# Antibody variants against ribosomal protein L38e

The binder, an antibody Fv, covered a patch of ribosomal protein L38e from Dikarya made up of two helices, a proline-containing loop and the strand that follows it. All structures and binding effects described here were computed rather than measured, so even the plausible ones remain predictions.

Target sequence: MPQEVSDIKTFIEICRRKDASSARIKKNRATHQTKFKVRCKRYLYTLVLKDSDKAEKLRQSLPPNLTIAETPKKNAKGKRVAKTT

Starting design: VH: EVQLVESGGGLVQPGRSLRLSCTASGFTISTIWMSWVRQAPGKGLEWVAEIADKINGTHTEYAESVKGRFTISRDDSKSIVYLQMNSLRTEDTALYYCTRMDQLRVPGVNTYYVGITVWGKGTTVTVSS VL: DIQMTQSPSSVSASVGDRVTITCRASQSVGLKLNWYQQKPGKAPKLLIYAASNLHSGVPSRFSGSGSGTDFTLTISSLQPEDFASYFCQQLNSFPWTFGGGTKVEME

This is the structural model for those sequences.
Amino acid sequence: MPQEVSDIKTFIEICRRKDASSARIKKNRATHQTKFKVRCKRYLYTLVLKDSDKAEKLRQSLPPNLTIAETPKKNAKGKRVAKTT
Amino acid sequence: EVQLVESGGGLVQPGRSLRLSCTASGFTISTIWMSWVRQAPGKGLEWVAEIADKINGTHTEYAESVKGRFTISRDDSKSIVYLQMNSLRTEDTALYYCTRMDQLRVPGVNTYYVGITVWGKGTTVTVSS
Amino acid sequence: DIQMTQSPSSVSASVGDRVTITCRASQSVGLKLNWYQQKPGKAPKLLIYAASNLHSGVPSRFSGSGSGTDFTLTISSLQPEDFASYFCQQLNSFPWTFGGGTKVEME
């Protein structure tokens, strides 16, 4: 059910949808790509960015109702406890 | 130092208009979601309006109680957020706070949540005949 | 709209007491629940975000728990500066509703 989205504006409009619940961010160290995935009711929408400054600005601009999770990388910090209840 | 300062409150009759201003300093507002929260005398907090940053096309949302009467806007070059309040009612009497919402990291799980981390001191709006 | 019901509306307590405040959502908000403290004549300040995480500078006597619809703020040993009003807020869906508040006052 993945849907790739080609531009930031379209991706952000999807993130503002009522059925959007969470977002995931994964940085690929080898390709220098950042993938943003937003979970909606039917689809998982994906945006790929190659510019790290644009990726950081997009993360900061994501709508408040989304939980944003970053997938840990080799150098990730703060990885400790699975969850609080 | 991060600071929000509201102005433009006052005493007005029902049906009249006021424009509130919120001046931000110590940060760049162009990438920040900004909002207004109000508190009637002796009452709790009520979210009023929000305005997204430029990447989100400055999208706005309003509480149902003010929709159609209030307009939030921003001037990023001046670091100001406005709340235009038209057709004021006695129920709009409140202390109006300008607020900044930030993403807050939960260590250990690499997850971001949001919260209102910066509040202005507020500006008082009194609507009475 | 998600309604947020806080209880009690007020509590009288003494320094050193354990104080528990609850917040119930009309539908699940997951962990998207914050707590704010407001002292008289002051703007609110963030205490707890994501149900259980203390904001920077908040003393460890404050704790939060819960998920879904039922949430608790606990002050393990009340201090003189903790007499204030406390508000929950859900951030799951627009509008970002607040609870009605709980006033903690000196017995």
């Amino acid at each position: 059910m993945p849907q790739e989205v080609s531009d930031i504006k379209t991706f952000i409009e999807i993130c503002r949808r009522k059925d959007a619940s969470s977002a995931r961010i994964k940085k690929n160290r080898a390709t220098h790509q950042t993938k943003f995935k937003v979970r909606c009711k039917r689809y998982l929408y994906t945006l790929v960015l190659k510019d790290s400054d644009k990726a950081e600005k997009l993360r900061q601009s994501l709508p408040p109702n989304l939980t944003i999770a970053e997938t840990p990388k080799k150098n990730a910090k703060g990885k400790r406890v699975a969850k609080t209840t | 130092e991060v600071q929000l300062v509201e102005s433009g409150g006052g005493l007005v009759q029902p049906g009249r208009s006021l424009r509130l201003s919120c001046t931000a300093s110590g940060f760049t507002i162009s990438t920040i979601w900004m909002s207004w929260v109000r508190q009637a005398p002796g009452k709790g907090l009520e979210w009023v309006a929000e305005i997204a940053d430029k990447i989100n096309g400055t999208h706005t949302e309003y509480a149902e109680s003010v929709k159609g009467r209030f307009t939030i806007s921003r001037d990023d070059s001046k670091s100001i957020v406005y709340l235009q309040m038209n057709s004021l009612r006695t129920e709009d009497t409140a202390l109006y706070y300008c607020t900044r919402m930030d993403q807050l990291r939960v260590p250990g799980v690499n997850t971001y949540y949001v919260g209102i981390t910066v509040w202005g001191k507020g500006t008082t709006v009194t609507v009475s005949s | 709209d998600i309604q947020m019901t806080q209880s009690p509306s007020s509590v009288s307590a003494s320094v050193g007491d354990r104080v528990t405040i609850t917040c119930r959502a009309s539908q699940s908000v997951g962990l998207k629940l914050n707590w704010y403290q407001q002292k008289p004549g002051k703007a609110p300040k963030l205490l707890i975000y994501a149900a259980s995480n203390l904001h920077s500078g908040v003393p460890s006597r404050f704790s939060g728990s819960g998920s879904g619809t039922d949430f608790t703020l606990t002050i393990s040993s009340l201090q003189p500066e903790d007499f204030a009003s406390y508000f929950c807020q859900q951030l799951n869906s627009f509008p970002w509703t607040f609870g009605g508040g709980t006033k903690v006052e000196m017995e």

Residues are numbered sequentially along each chain, not by an antibody scheme. Each mutant was compared with its parent, the best design up to that point.

## 1. Light-chain L91->G

Light-chain L91, in CDR-L3, only grazed target P64 and N65. The L91->G variant was predicted to bind the target about as well as the parent, and leucine stayed. Glycine made equally marginal contact, suggesting that the leucine side chain contributed little.

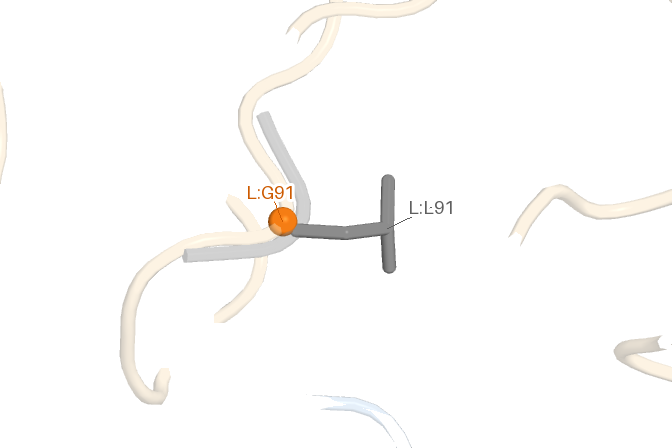
Light-chain L91->G, with the old side chain gray and the new one orange; target residues, blue in other close-ups, were too distant to draw. The close-ups each come from a single predicted structure, whose polar contacts are dashed; some don't hold up in repeat predictions, and the text doesn't count them.

## 2. Heavy-chain V114->I

Heavy-chain V114, in CDR-H3, rested against target P64. Following V114->I, the binder was predicted to bind much more weakly, and valine was retained. The complex could not be modelled reliably. Isoleucine is only one carbon larger, so the fit against this proline may have left little spare room.

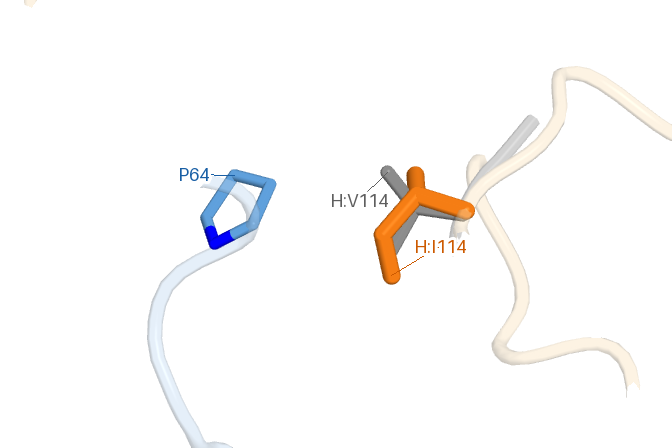
Heavy-chain V114->I beside target P64.

## 3. Heavy-chain W33->F

Heavy-chain W33, in CDR-H1, hydrogen-bonded to the backbone of target S61 and lay against P63 and P64. For W33->F, the model expected binding to rise, and this mutant became the parent. Phenylalanine gave up the hydrogen bond and packed against target S61 and P64. The smaller ring probably fitted better where the helix runs into the loop.

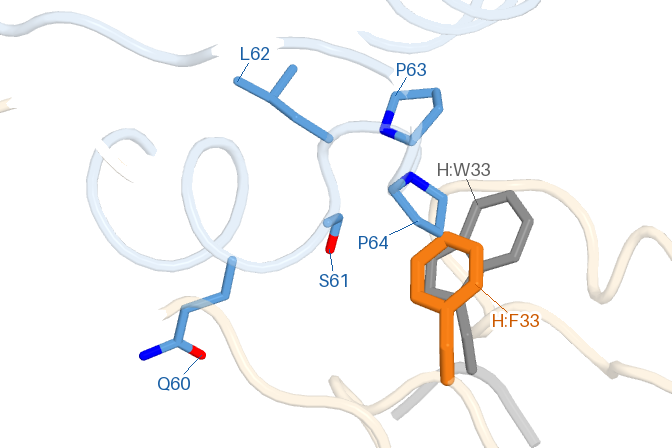
Heavy-chain W33->F with target Q60 through P64.

## 4. Heavy-chain I55->F

Heavy-chain I55, in CDR-H2, touched target I12, K57 and S61 across the two helices. Predicted binding by the I55->F variant trailed that of the parent, so the mutant was set aside. The ring kept those contacts and also reached target I8 and L58. The contacts did not explain the decline, though the larger side chain may have sat awkwardly in this parent's loop.

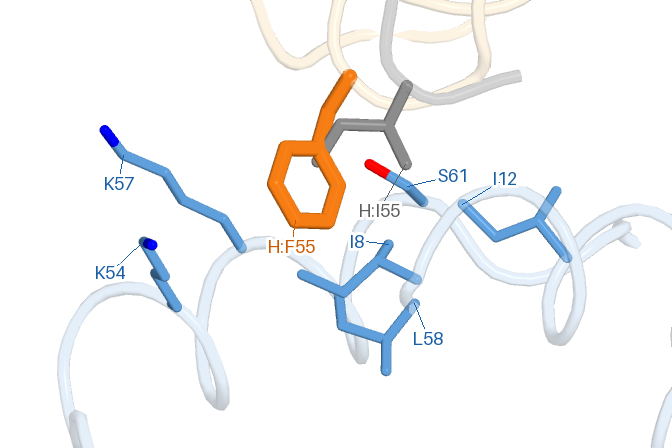
Heavy-chain I55->F among target I8, I12, K54, K57, L58 and S61.

## 5. Heavy-chain T111->I

Heavy-chain T111, in CDR-H3, lightly brushed the target strand at T67, I68 and A69. The T111->I variant was predicted to bind the target far worse and was not kept. No dependable binding pose emerged. The threonine's slight contacts offered no explanation, but exchanging its hydroxyl for a larger nonpolar group may have unsettled CDR-H3 in this background.

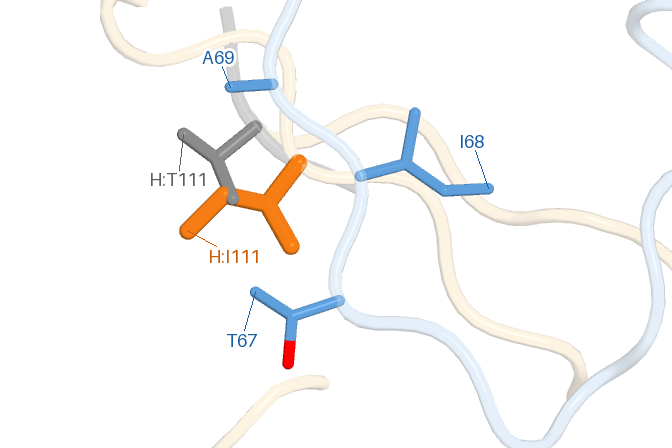
Heavy-chain T111->I near target T67, I68 and A69.

## 6. Heavy-chain Y112->I

Heavy-chain Y112, in CDR-H3, packed against target R59, I68 and E70, and its backbone hydrogen-bonded to that of I68. Following Y112->I, computed binding was much weaker, so tyrosine stayed. The binder's placement became uncertain. A short, branched side chain probably could not replace the broad ring, which may also have steadied the backbone pairing.

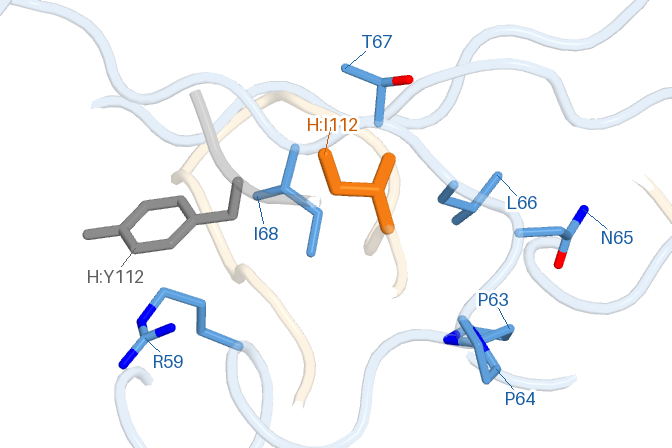
Heavy-chain Y112->I, laid onto the parent's pose, with target R59 and P63 through I68.

## 7. Heavy-chain D53->E

Heavy-chain D53, in CDR-H2, sat against target S61 and hydrogen-bonded to it. For D53->E, the model expected binding to fall steeply, and the parent was unchanged. There was no trustworthy structure from which to read contacts. Because glutamate preserves the charge, its extra length was the likelier problem so close to the helix.

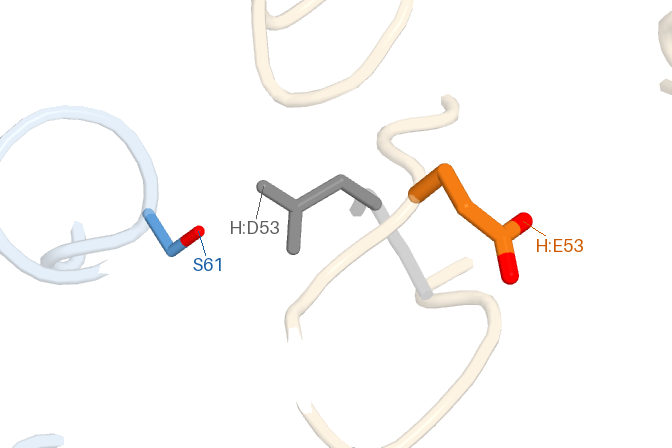
Heavy-chain D53->E beside target S61.

## 8. Heavy-chain D53->P

This mutation replaced the same heavy-chain aspartate, the hydrogen-bonding partner of target S61, with proline. Predicted binding by the D53->P variant surpassed that of the parent, and the mutation was carried forward.

Proline still touched target S61, without the hydrogen bond. Nearby, heavy-chain T31 gained contact with target Q60, and heavy-chain F33 with target L62, while heavy-chain I55 left target I12 and S61 and reached I8. The compact, rigid residue may have set CDR-H2 in a shape that seated its neighbours better.

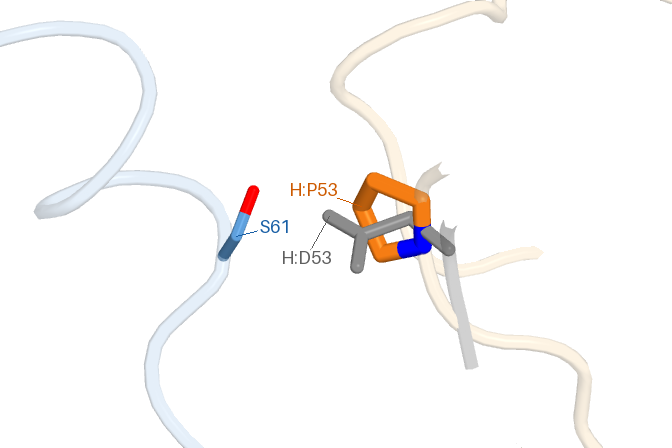
Heavy-chain D53->P beside target S61.

## 9. Light-chain N92->Y

Light-chain N92, in CDR-L3, made only glancing contact with target N65. The N92->Y variant was predicted to bind about as well as the parent and was not adopted. Tyrosine scarcely reached target N65 either, so the position appeared too peripheral for a large ring to help.

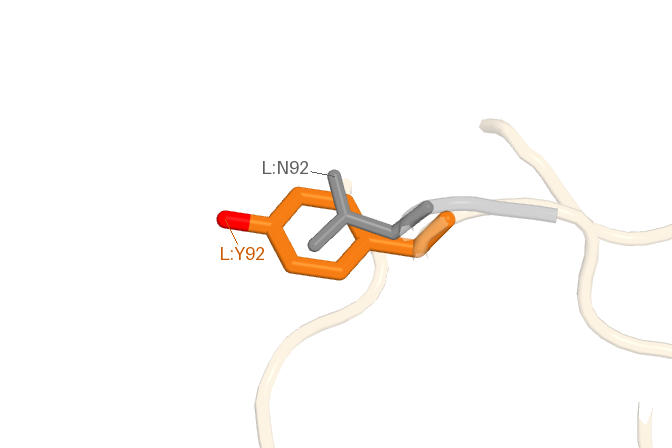
Light-chain N92->Y, with no target residue near enough to draw.

## 10. Heavy-chain F33->L and N110->H

Heavy-chain F33 lay against target S61, L62 and P64, while heavy-chain N110, in CDR-H3, shared a backbone-to-backbone hydrogen bond with target E70. Following F33->L and N110->H, the binder was expected to bind far more weakly, and neither mutation was kept. The model found no convincing arrangement of the complex. Lost aromatic packing, disturbed strand pairing or both could have been responsible.

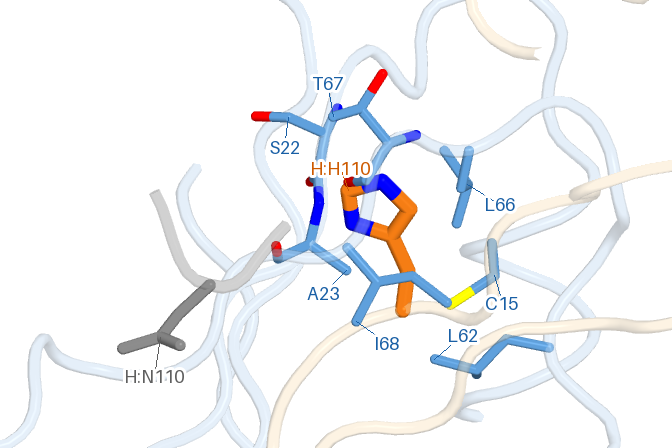
Heavy-chain N110->H, laid onto the parent's pose, with target C15, S22, A23, L62 and L66 through I68.

## 11. Heavy-chain I55->F

In the parent now carrying heavy-chain P53, heavy-chain I55 touched target I8, K57 and L58. For I55->F, the model expected binding to rise, and this mutant became the parent.

Phenylalanine kept those contacts and added target S61. Elsewhere, heavy-chain Q103 reached target I68, and light-chain K32 hydrogen-bonded to the backbone of target S21, while heavy-chain T31 and N56 lost some contacts. The same mutation had lowered predicted binding in mutant 4, whose parent differed only at heavy-chain position 53. Proline there probably positioned the loop so that the ring could settle against the helices' nonpolar side chains.

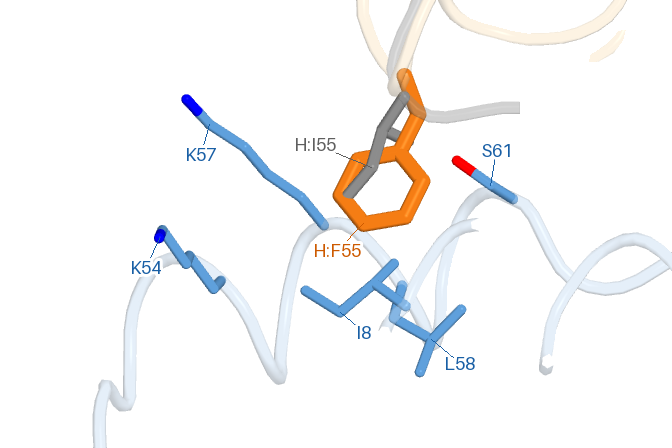
Heavy-chain I55->F among target I8, K54, K57, L58 and S61.

## 12. Heavy-chain P53->Y

Heavy-chain P53 rested on target S61. Modelled binding by the P53->Y variant trailed far behind that of the parent, so proline stayed.

Tyrosine touched target K57 and S61, and heavy-chain F55 exchanged target S61 for K54. Heavy-chain Y112 gained a hydrogen bond to target E70, but the recently acquired contacts of heavy-chain Q103 and light-chain K32 disappeared. As with glutamate, a longer side chain seemed to fit poorly here, and losing proline's rigidity may have added to the cost.

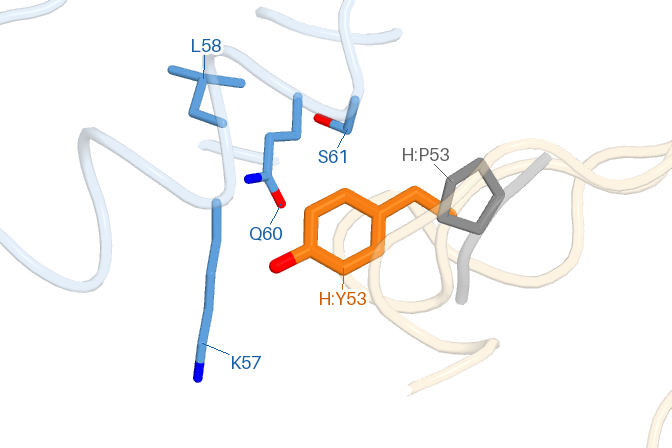
Heavy-chain P53->Y with target K57, L58, Q60 and S61.

## 13. Heavy-chain Q103->R and T111->I

Heavy-chain Q103, in CDR-H3, hydrogen-bonded to the side chain and backbone of target R59 and touched I68, while heavy-chain T111 skimmed target T67 through A69. The variant with Q103->R and T111->I was predicted to bind the target better, and both mutations were carried forward.

Arginine kept the contact with target I68 but hydrogen-bonded to the backbone of L62, P63 and L66 in place of R59. Its guanidinium group is well suited to a cluster of backbone carbonyls. Isoleucine remained at the fringe of the strand. Arginine was the more plausible source of the gain, given mutant 5, but it was never tested alone and the parent had changed since then, so the result belonged to the pair.

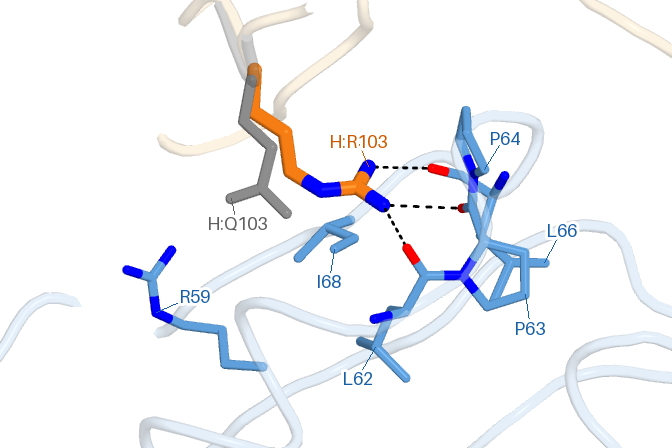
Heavy-chain Q103->R with target R59, L62, P63, P64, L66 and I68.

## 14. Heavy-chain P53->S and light-chain W96->S

Heavy-chain P53 touched target S61, and light-chain W96, in CDR-L3, lay against target P64 and N65. Following P53->S and W96->S, predicted binding was much weaker, and both were discarded. Heavy-chain S53 hydrogen-bonded to target S61, but light-chain S96 made no lasting contact, and heavy-chain F55 lost its packing against target I12. A looser CDR-H2, the missing tryptophan ring or both may have caused the drop.

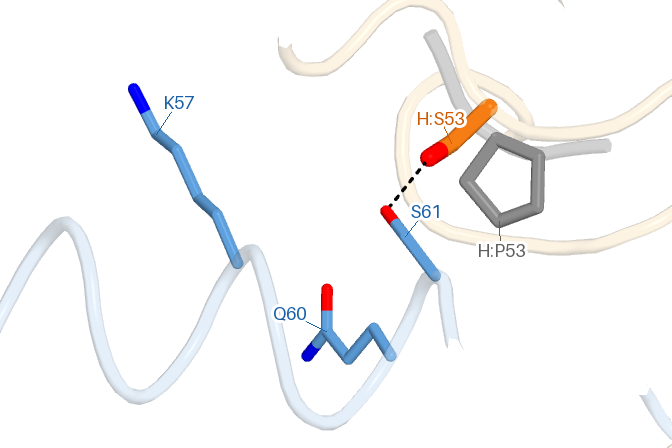
Heavy-chain P53->S with target K57, Q60 and S61.

## 15. Heavy-chain T31->S

Heavy-chain T31, in CDR-H1, leaned on target Q60. For T31->S, the model expected binding to hold, and the parent was retained. Serine made the same contact, suggesting that threonine's methyl group was dispensable.

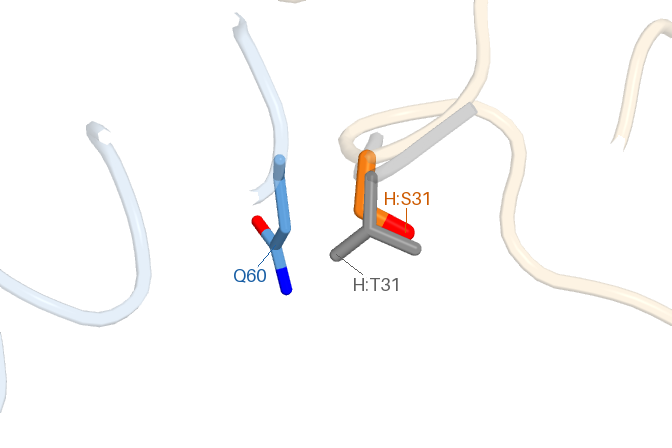
Heavy-chain T31->S beside target Q60.

## The best design

Mutant 13 was the best overall, with predicted binding far better than that of the starting design and a confidently modelled interface. It carried heavy-chain W33->F, D53->P, I55->F, Q103->R and T111->I.

Final design: VH: EVQLVESGGGLVQPGRSLRLSCTASGFTISTIFMSWVRQAPGKGLEWVAEIAPKFNGTHTEYAESVKGRFTISRDDSKSIVYLQMNSLRTEDTALYYCTRMDRLRVPGVNIYYVGITVWGKGTTVTVSS VL: DIQMTQSPSSVSASVGDRVTITCRASQSVGLKLNWYQQKPGKAPKLLIYAASNLHSGVPSRFSGSGSGTDFTLTISSLQPEDFASYFCQQLNSFPWTFGGGTKVEME

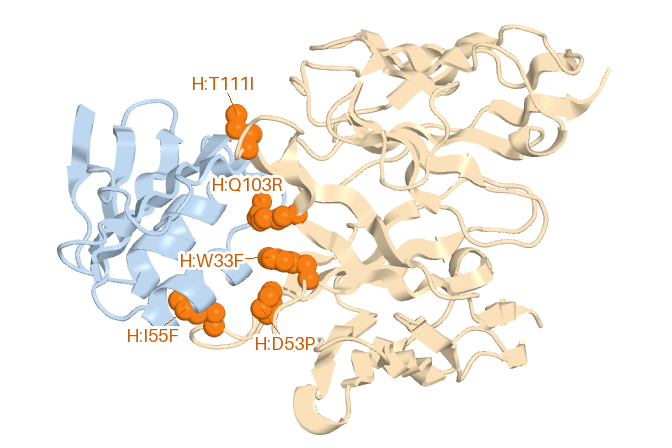
The whole final complex, with the target pale blue, the binder pale orange and the side chains that differ from the start as orange spheres.

## What the predictions favored

Against the target helices, the predictions favored a compact proline at heavy-chain position 53 together with phenylalanine at 55, whose ring covered target I8, I12, K57, L58 and S61. That ring helped only once the proline was present.

Around target P64, the best design had close nonpolar packing from heavy-chain F33, M101 and V114 and light-chain W96, with phenylalanine preferred to tryptophan at heavy-chain position 33. Heavy-chain R103, introduced together with I111, donated hydrogen bonds to the same target loop's backbone. Along the strand, heavy-chain N110 and the aromatic Y112 paired with the backbone of target E70 and I68.

The predictions argued against glutamate or tyrosine at heavy-chain position 53, isoleucine at 112 or 114, and T111->I on its own in the one parent tested. Both double mutants that removed an aromatic ring from target P64 also fared poorly, although neither isolated the cause. The mutations tried at light-chain positions 91 and 92 and heavy-chain position 31 made little predicted difference.